# Shaping a minibinder against an HPr domain

The surface covered by the binder had two neighboring parts: a largely nonpolar helix bearing isoleucine, leucine, methionine and glycine, and a strand edge with an adjoining turn that presented tyrosine and histidine side chains. It belonged to an HPr domain-containing protein from Bacillota, and the sequence used may represent just one domain.

Target sequence: MRERKIKMTPAEVQNFVNEASKCDFDIDISYNHYIVDAKSILGVMGLDFRSILTLQYAGHNDEFERYVSRLAIA

Starting binder sequence: SLMLIIREALQKLKQRLDAADKAGNLNPDKIAAALEELKDDLSSDFESVDGELEQDPDDPNLYHINLTFKPFGGSESDDFKVQIKVRLDN

The predicted pose of the binder on its target:
């Protein structure tokens, strides 16, 4: 299980969801008590973009890792 | 748009739950109440808003909210669906 801390702006939401959707494994994105499917545009749109978001997934995709590294804060 | 209306309603739901959390009162009854308020708030914007709070079968501290928003004059393919999971602290 991999965990990544990221931050994104509302303008980045569609591209993020597109990249997550290319992965053949489930990806969860969370903050506080809330967990949503990273492949769901409606779920991700509802996140608090001022918060640090946590990605959790057990798979690997080189393009996704490259994209997520641009959003990562640690 | 209908997606922005849903986004704002989900933000209000989370604001209510965040307030309950800060007061030390975040529990399944508060989540269920916030969900019903969301349905009431959107009752004039959608033909129906369906969803119930369900406890995860394997994790007693995890709850699922599976919402379906049916637009006026739409078919099943026009429905908006979102899943939110809420984890309670022990």
């Amino acid at each position: 299980m991999r965990e990544r801390k990221i931050k994104m702006t509302p303008a980045e939401v569609q591209n993020f969801v597109n990249e997550a959707s290319k992965c053949d494994f489930d990806i969860d994105i969370s903050y506080n008590h809330y967990i949503v499917d990273a492949k769901s545009i409606l779920g991700v749109m509802g996140l608090d973009f001022r918060s640090i978001l946590t990605l959790q997934y057990a798979g690997h995709n080189d393009e996704f890792e490259r994209y997520v590294s641009r959003l990562a804060i640690a | 748009s209908l997606m922005l209306i849903i986004r704002e309603a989900l933000q209000k739901l989370k604001q209510r739950l965040d307030a309950a959390d800060k007061a030390g009162n975040l529990n399944p009854d508060k989540i269920a109440a916030a969900l019903e308020e969301l349905k009431d708030d959107l009752s004039s914007d959608f033909e129906s808003v369906d969803g119930e709070l369900e406890q995860d079968p394997d994790d007693p501290n995890l709850y699922h909210i599976n919402l379906t928003f049916k637009p006026f004059g739409g078919s099943e393919s026009d429905d908006f669906k979102v899943q939110i999971k809420v984890r309670l602290d022990n």

All structures and binding changes described here were computed predictions, not experimental observations.

The 90-residue binder met the target mainly through its first helix and third strand. Each round applied one or more replacements to the working design, the best binder up to that point, and was judged against it.

## Round 1: p.Asn90Gln

The p.Asn90Gln variant showed improved predicted binding. The binder's last residue lay in a loop and had no lasting contact with the target as either asparagine or the longer glutamine, so the contacts did not explain the gain. Gln90 entered the working design.

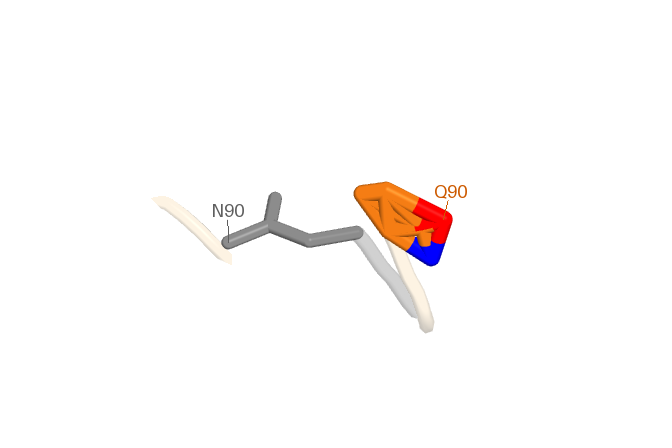
The site of p.Asn90Gln, with the old side chain gray and the new one orange; target residues, blue in close-ups, were too distant to draw here. These views use one predicted model apiece and draw its polar contacts as dashes; the text follows the consensus of the predictions, so the two can differ.

## Round 2: p.Leu26Tyr

The prediction was that p.Leu26Tyr greatly weakened binding. Both side chains at this loop position rested against target His33. Elsewhere, binder Lys14 lost its hydrogen bonds to target Tyr34 and Gly46, and binder Met3 left target Ile41. The bulkier ring may have shifted the binder's helix, at a cost that new contacts from its Gln11 and Lys14 did not repay. Leu26 stayed.

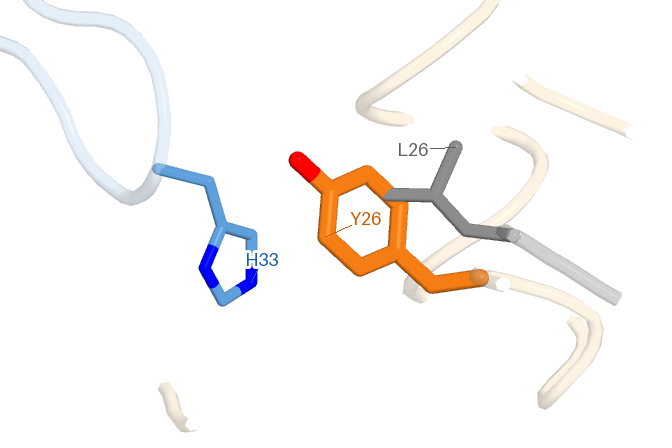
The p.Leu26Tyr replacement beside target His33.

## Round 3: p.Arg7Gln/p.Asp18Leu/p.Phe80Tyr

For mutant p.Arg7Gln/p.Asp18Leu/p.Phe80Tyr, modelled binding was sharply diminished. In the binder's first helix, Arg7 had hydrogen-bonded to the backbone of target Met45, and Asp18 to target Asn32 and Tyr34. Binder Phe80, on the third strand, had leaned on target Leu42. The mutant could not be placed reliably on the target, leaving its contacts unknown and no single replacement to blame. All three were dropped.

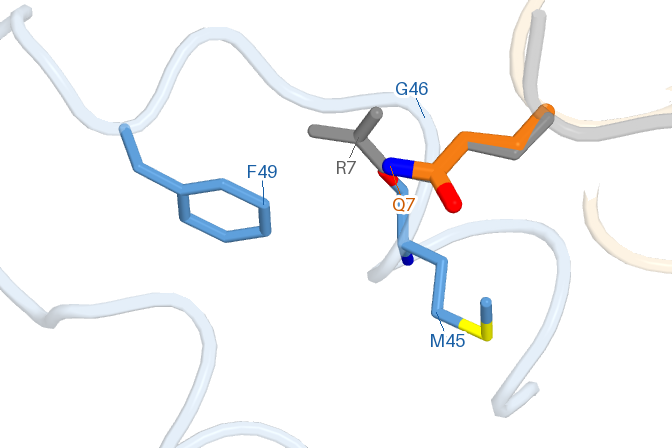
The p.Arg7Gln replacement with target Met45, Gly46 and Phe49.

## Round 4: p.Asp21Pro/p.Phe80Trp/p.Lys81Leu

Taken as a set, p.Asp21Pro/p.Phe80Trp/p.Lys81Leu appeared to disfavor predicted binding strongly. Binder Pro21 gave up aspartate's hydrogen bond and packing with target His33, which binder Leu26 also left. On the binder's third strand, Trp80 still met target Leu42, while Leu81 only grazed the surface. Proline may have distorted the first helix, but its effect was not isolated. The set was rejected.

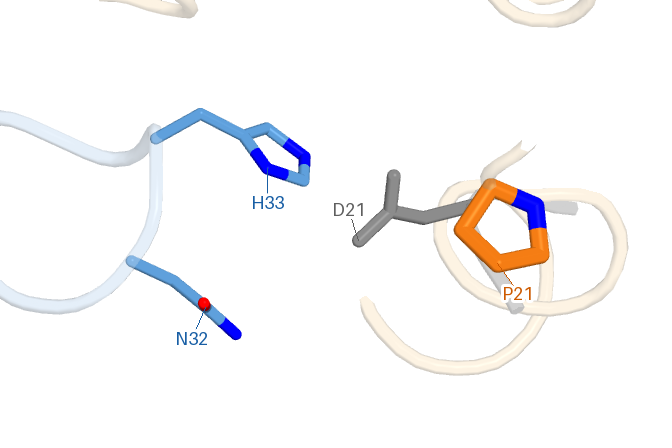
The p.Asp21Pro replacement with target Asn32 and His33.

## Round 5: p.Leu4Phe/p.Leu62Tyr/p.Gln83Ile

The p.Leu4Phe/p.Leu62Tyr/p.Gln83Ile variant showed greatly reduced computed binding. In the binder, helix position 4 lost a faint contact with target Met45, Tyr62 on the second strand settled against target Ile35, and position 83 remained peripheral. Binder Lys85 gained a salt bridge to target Asp28, but binder Lys14 lost its hydrogen bond to target Gly46. These mixed changes did not clearly explain so large a drop. None of the replacements was kept.

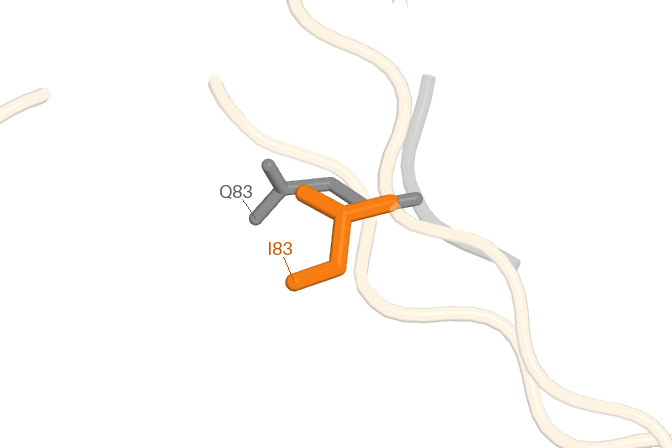
The p.Gln83Ile replacement, with no target residue near enough to draw.

## Round 6: p.Asp18His

By prediction, p.Asp18His weakened binding severely. Binder Asp18 had hydrogen-bonded to target Asn32 and Tyr34 and lain against the tyrosine, whereas histidine held no persistent contact. A compact carboxylate probably accepted those bonds in a geometry that the larger ring could not match. Asp18 was retained.

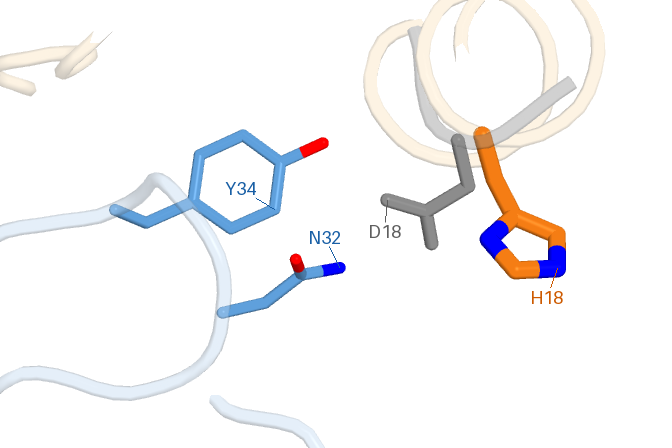
The p.Asp18His replacement with target Asn32 and Tyr34.

## Round 7: p.Lys85Val

For mutant p.Lys85Val, predicted binding was roughly preserved. Lysine and valine both lay against target Ile35 and paired with it backbone to backbone. Such pairing uses main-chain atoms, which likely explained why this strand position tolerated the change. The working design kept Lys85.

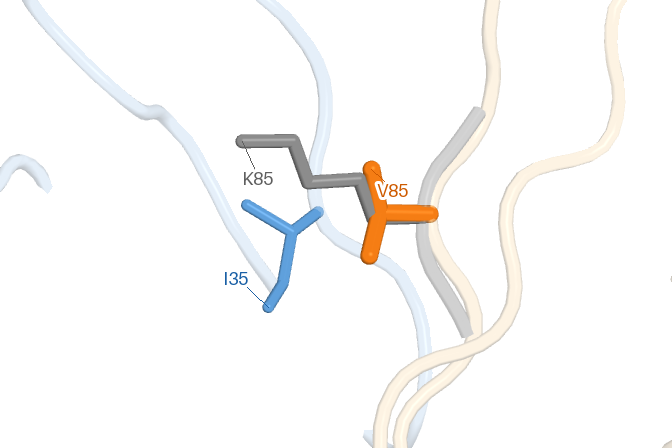
The p.Lys85Val replacement beside target Ile35.

## Round 8: p.Leu10Ala

Taken on its own, p.Leu10Ala appeared to disfavor modelled binding strongly. Binder Leu10 had only brushed target Leu42. Alanine lost that touch, and binder Ile84 came away from target Val36. Shortening this helix side chain may have left a gap that loosened nearby packing. Leu10 remained.

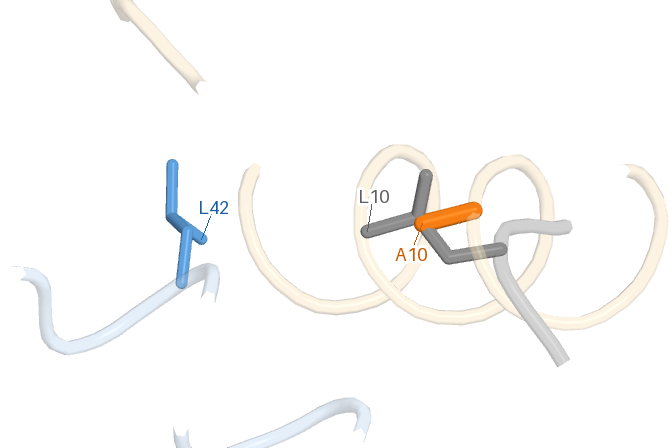
The p.Leu10Ala replacement beside target Leu42.

## Round 9: p.Arg7Asp/p.Asp18Trp/p.Val82Ala

The p.Arg7Asp/p.Asp18Trp/p.Val82Ala variant showed much poorer predicted binding. Binder Asp7 still touched target Met45 but lacked arginine's bond to its backbone. Binder Trp18 skimmed target Tyr34 without aspartate's hydrogen bonds, and binder Ala82 no longer reached target Leu42. Any of these losses could have contributed, and the set was discarded.

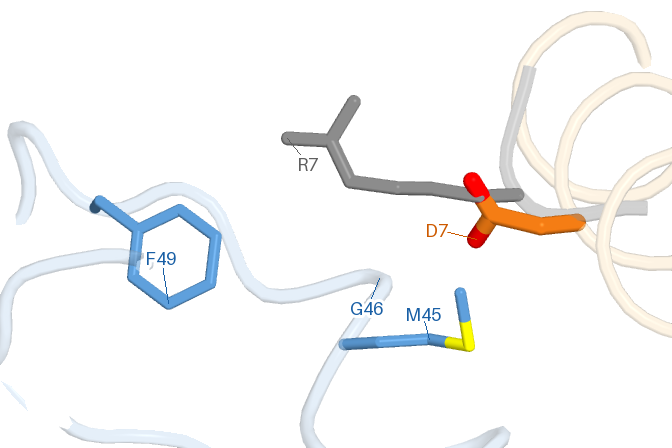
The p.Arg7Asp replacement with target Met45, Gly46 and Phe49.

## Round 10: p.Asp89Asn

The computed result was that p.Asp89Asn weakened binding. This loop position made only glancing contact with target His33, with or without its charge. Although other contacts formed, binder Lys14 and Asp18 lost hydrogen bonds to target Tyr34, suggesting an indirect cost along the helix. Asp89 was kept.

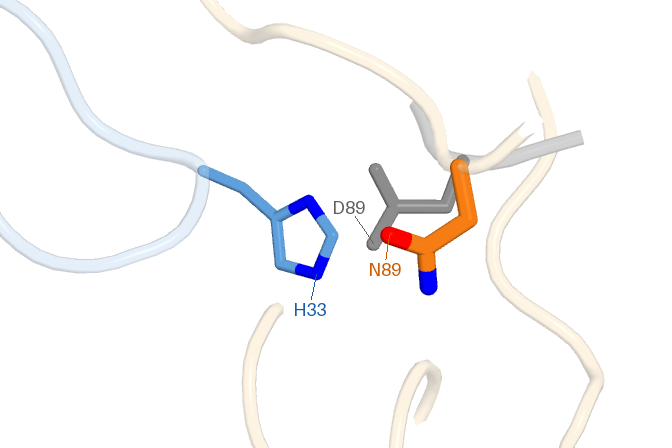
The p.Asp89Asn replacement beside target His33.

## Round 11: p.Arg7Thr

For mutant p.Arg7Thr, expected binding was diminished. Threonine stayed against target Met45 but lost the hydrogen bond to its backbone. Binder Met3 also left that methionine, and binder Ile84 left target Val36. Threonine's branched side chain suits helices poorly, so disturbed packing may have mattered alongside the missing bond. Arg7 stayed in place.

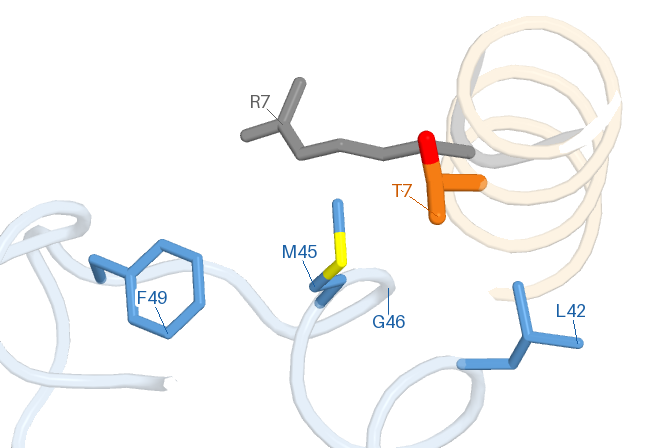
The p.Arg7Thr replacement with target Leu42, Met45, Gly46 and Phe49.

## Round 12: p.Lys14Tyr

Taken on its own, p.Lys14Tyr appeared to favor predicted binding. Lysine at this helix position had touched target Tyr34 and formed hydrogen bonds with it and target Gly46. Tyrosine lost the bonds but lay against both residues. Binder Leu10 now reached target Gly46, and the backbone of binder Asp18 bonded to target Tyr34. A broad ring plausibly suited the space between an aromatic neighbor and a glycine. Tyr14 joined the working design.

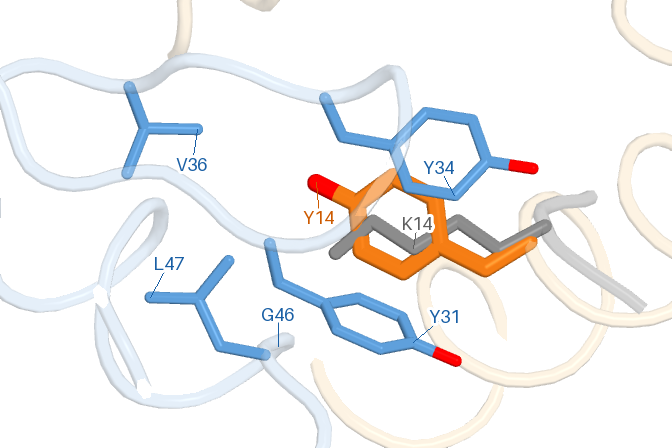
The p.Lys14Tyr replacement with target Tyr31, Tyr34, Val36, Gly46 and Leu47.

## Round 13: p.Ser75Gly

The p.Ser75Gly variant showed essentially unchanged modelled binding. Neither residue engaged the target steadily from this loop, so removing the side chain apparently cost the interface nothing. Ser75 was retained.

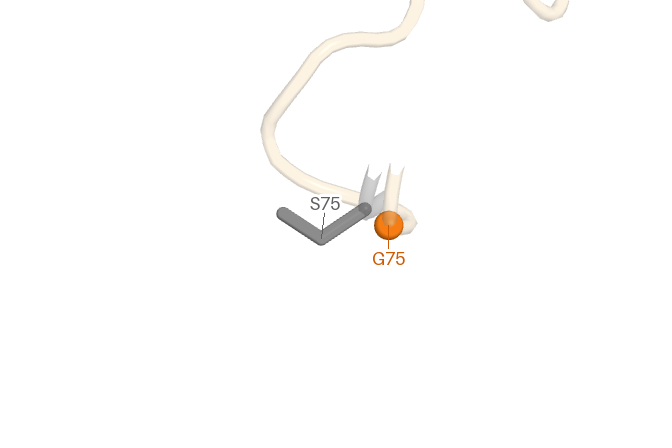
The p.Ser75Gly replacement, with no target residue within drawing range.

## Round 14: p.Lys81His

The prediction was that p.Lys81His left binding about the same. Both residues merely skirted target Leu42 from the third strand. A salt bridge appeared between binder Lys85 and target Asp28 without evident benefit. Lys81 remained.

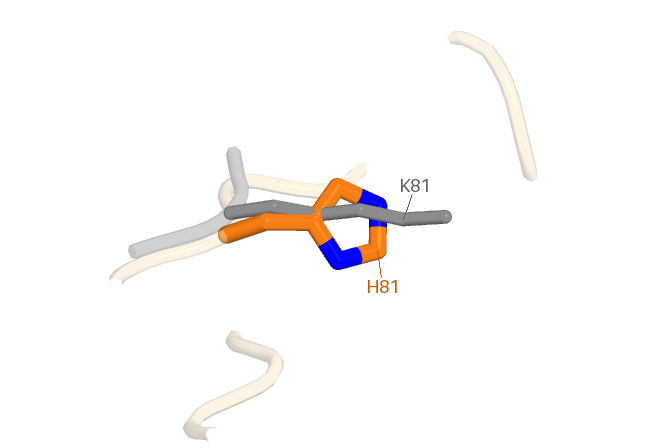
The p.Lys81His replacement, with no target residue close enough to show.

## Round 15: p.Met3Leu

For mutant p.Met3Leu, computed binding was approximately preserved. Near the start of the binder's helix, methionine had spanned target Ile41, Leu42 and Met45, while leucine reached only Leu42. The wider coverage therefore seemed dispensable, though the working design kept Met3.

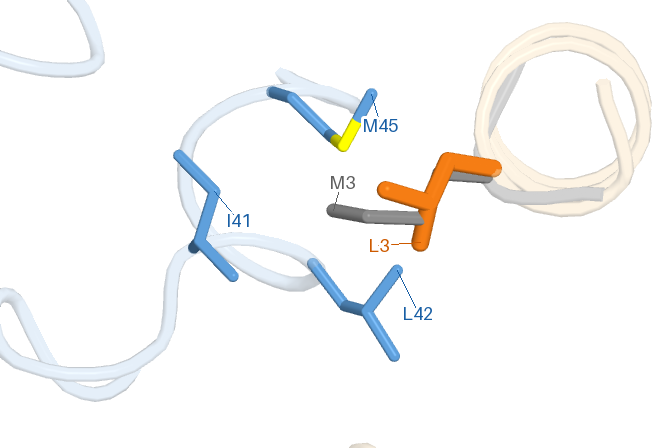
The p.Met3Leu replacement with target Ile41, Leu42 and Met45.

## Round 16: p.Ile84Tyr

Taken on its own, p.Ile84Tyr appeared to disfavor predicted binding heavily. Tyrosine kept this strand position's contact with target Val36 and extended to target Gly43. However, binder Ile6, Leu10 and Asp18 lost their packing against target Leu42, Gly46 and Tyr34, respectively. The large ring may have wedged the binder's helix away. Ile84 stayed.

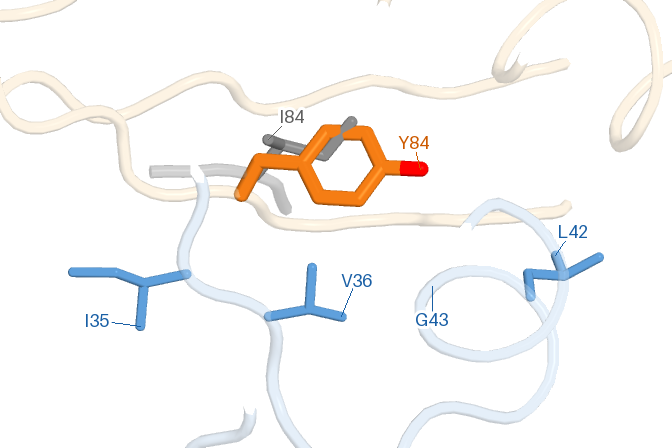
The p.Ile84Tyr replacement with target Ile35, Val36, Leu42 and Gly43.

## Round 17: p.Arg7Ala/p.Leu10Gln/p.Glu76Pro

The p.Arg7Ala/p.Leu10Gln/p.Glu76Pro variant showed improved predicted binding. Binder Arg7 by then only rested on target Met45, as alanine also did. Binder Gln10 kept leucine's contact with target Gly46 and added a hydrogen bond to the backbone of target Leu42. The binder's loop position 76 had no stable contact before or after.

Nearby, binder Gln11 bonded to the backbones of target Met45 and Leu47, binder Tyr14 traded target Gly46 for Tyr31, and binder Ile84 left target Val36. The new hydrogen bonds offered a plausible explanation, but no replacement could be credited alone. All three were carried forward.

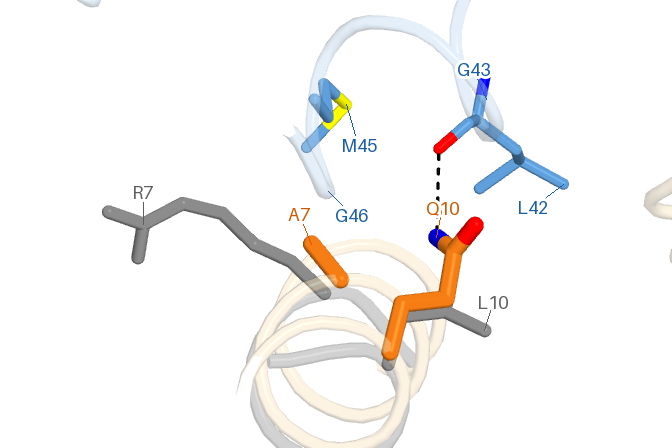
The p.Leu10Gln and p.Arg7Ala replacements with target Leu42, Gly43, Met45 and Gly46.

## The resulting design

The best design came from round 17 and carried p.Arg7Ala/p.Leu10Gln/p.Lys14Tyr/p.Glu76Pro/p.Asn90Gln. Its predicted binding was far better than that of the starting binder, and its interface was modelled with confidence.

Final binder sequence: SLMLIIAEAQQKLYQRLDAADKAGNLNPDKIAAALEELKDDLSSDFESVDGELEQDPDDPNLYHINLTFKPFGGSPSDDFKVQIKVRLDQ

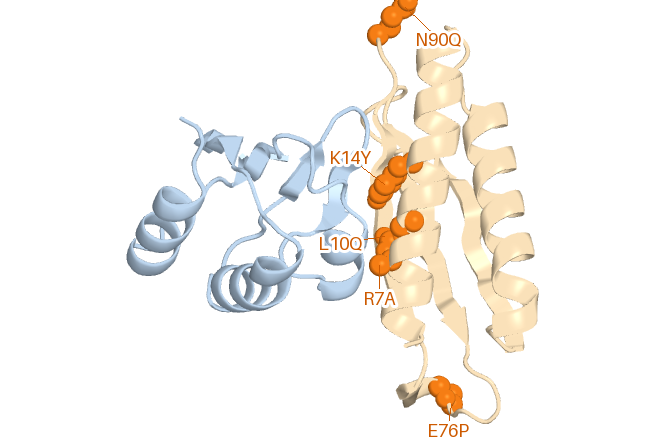
The whole final complex, with the target pale blue, the binder pale orange and the side chains that differ from the start as orange spheres.

## What this target wanted from a binder

Over the target's helix, the predictions favored nonpolar cover for Leu42 and Met45, supplied by binder Met3, Ile6, Ala7, Phe80 and Val82, with leucine also tolerated at position 3. The best design met the target's backbone there with the amides of binder Gln10 and Gln11, although their separate benefit was untested.

Around target Tyr34, the predictions favored an aromatic tyrosine at binder position 14 and a small hydrogen-bond acceptor, aspartate, at 18, with binder Leu17 and Val86 adding nonpolar contact. Binder Asp21 and Leu26 held target His33. Binder Lys85 and Arg87 paired through their backbones with target Ile35 and His33, and valine served about equally well at 85.

The predictions argued against tyrosine at binder positions 26 and 84, alanine at 10, threonine at 7, histidine at 18 and asparagine at 89. Variants that gained a salt bridge to target Asp28 never came out ahead. Overall, the favored binder kept its strand paired and its helix closely seated, with side chains large enough to fill the interface without crowding it.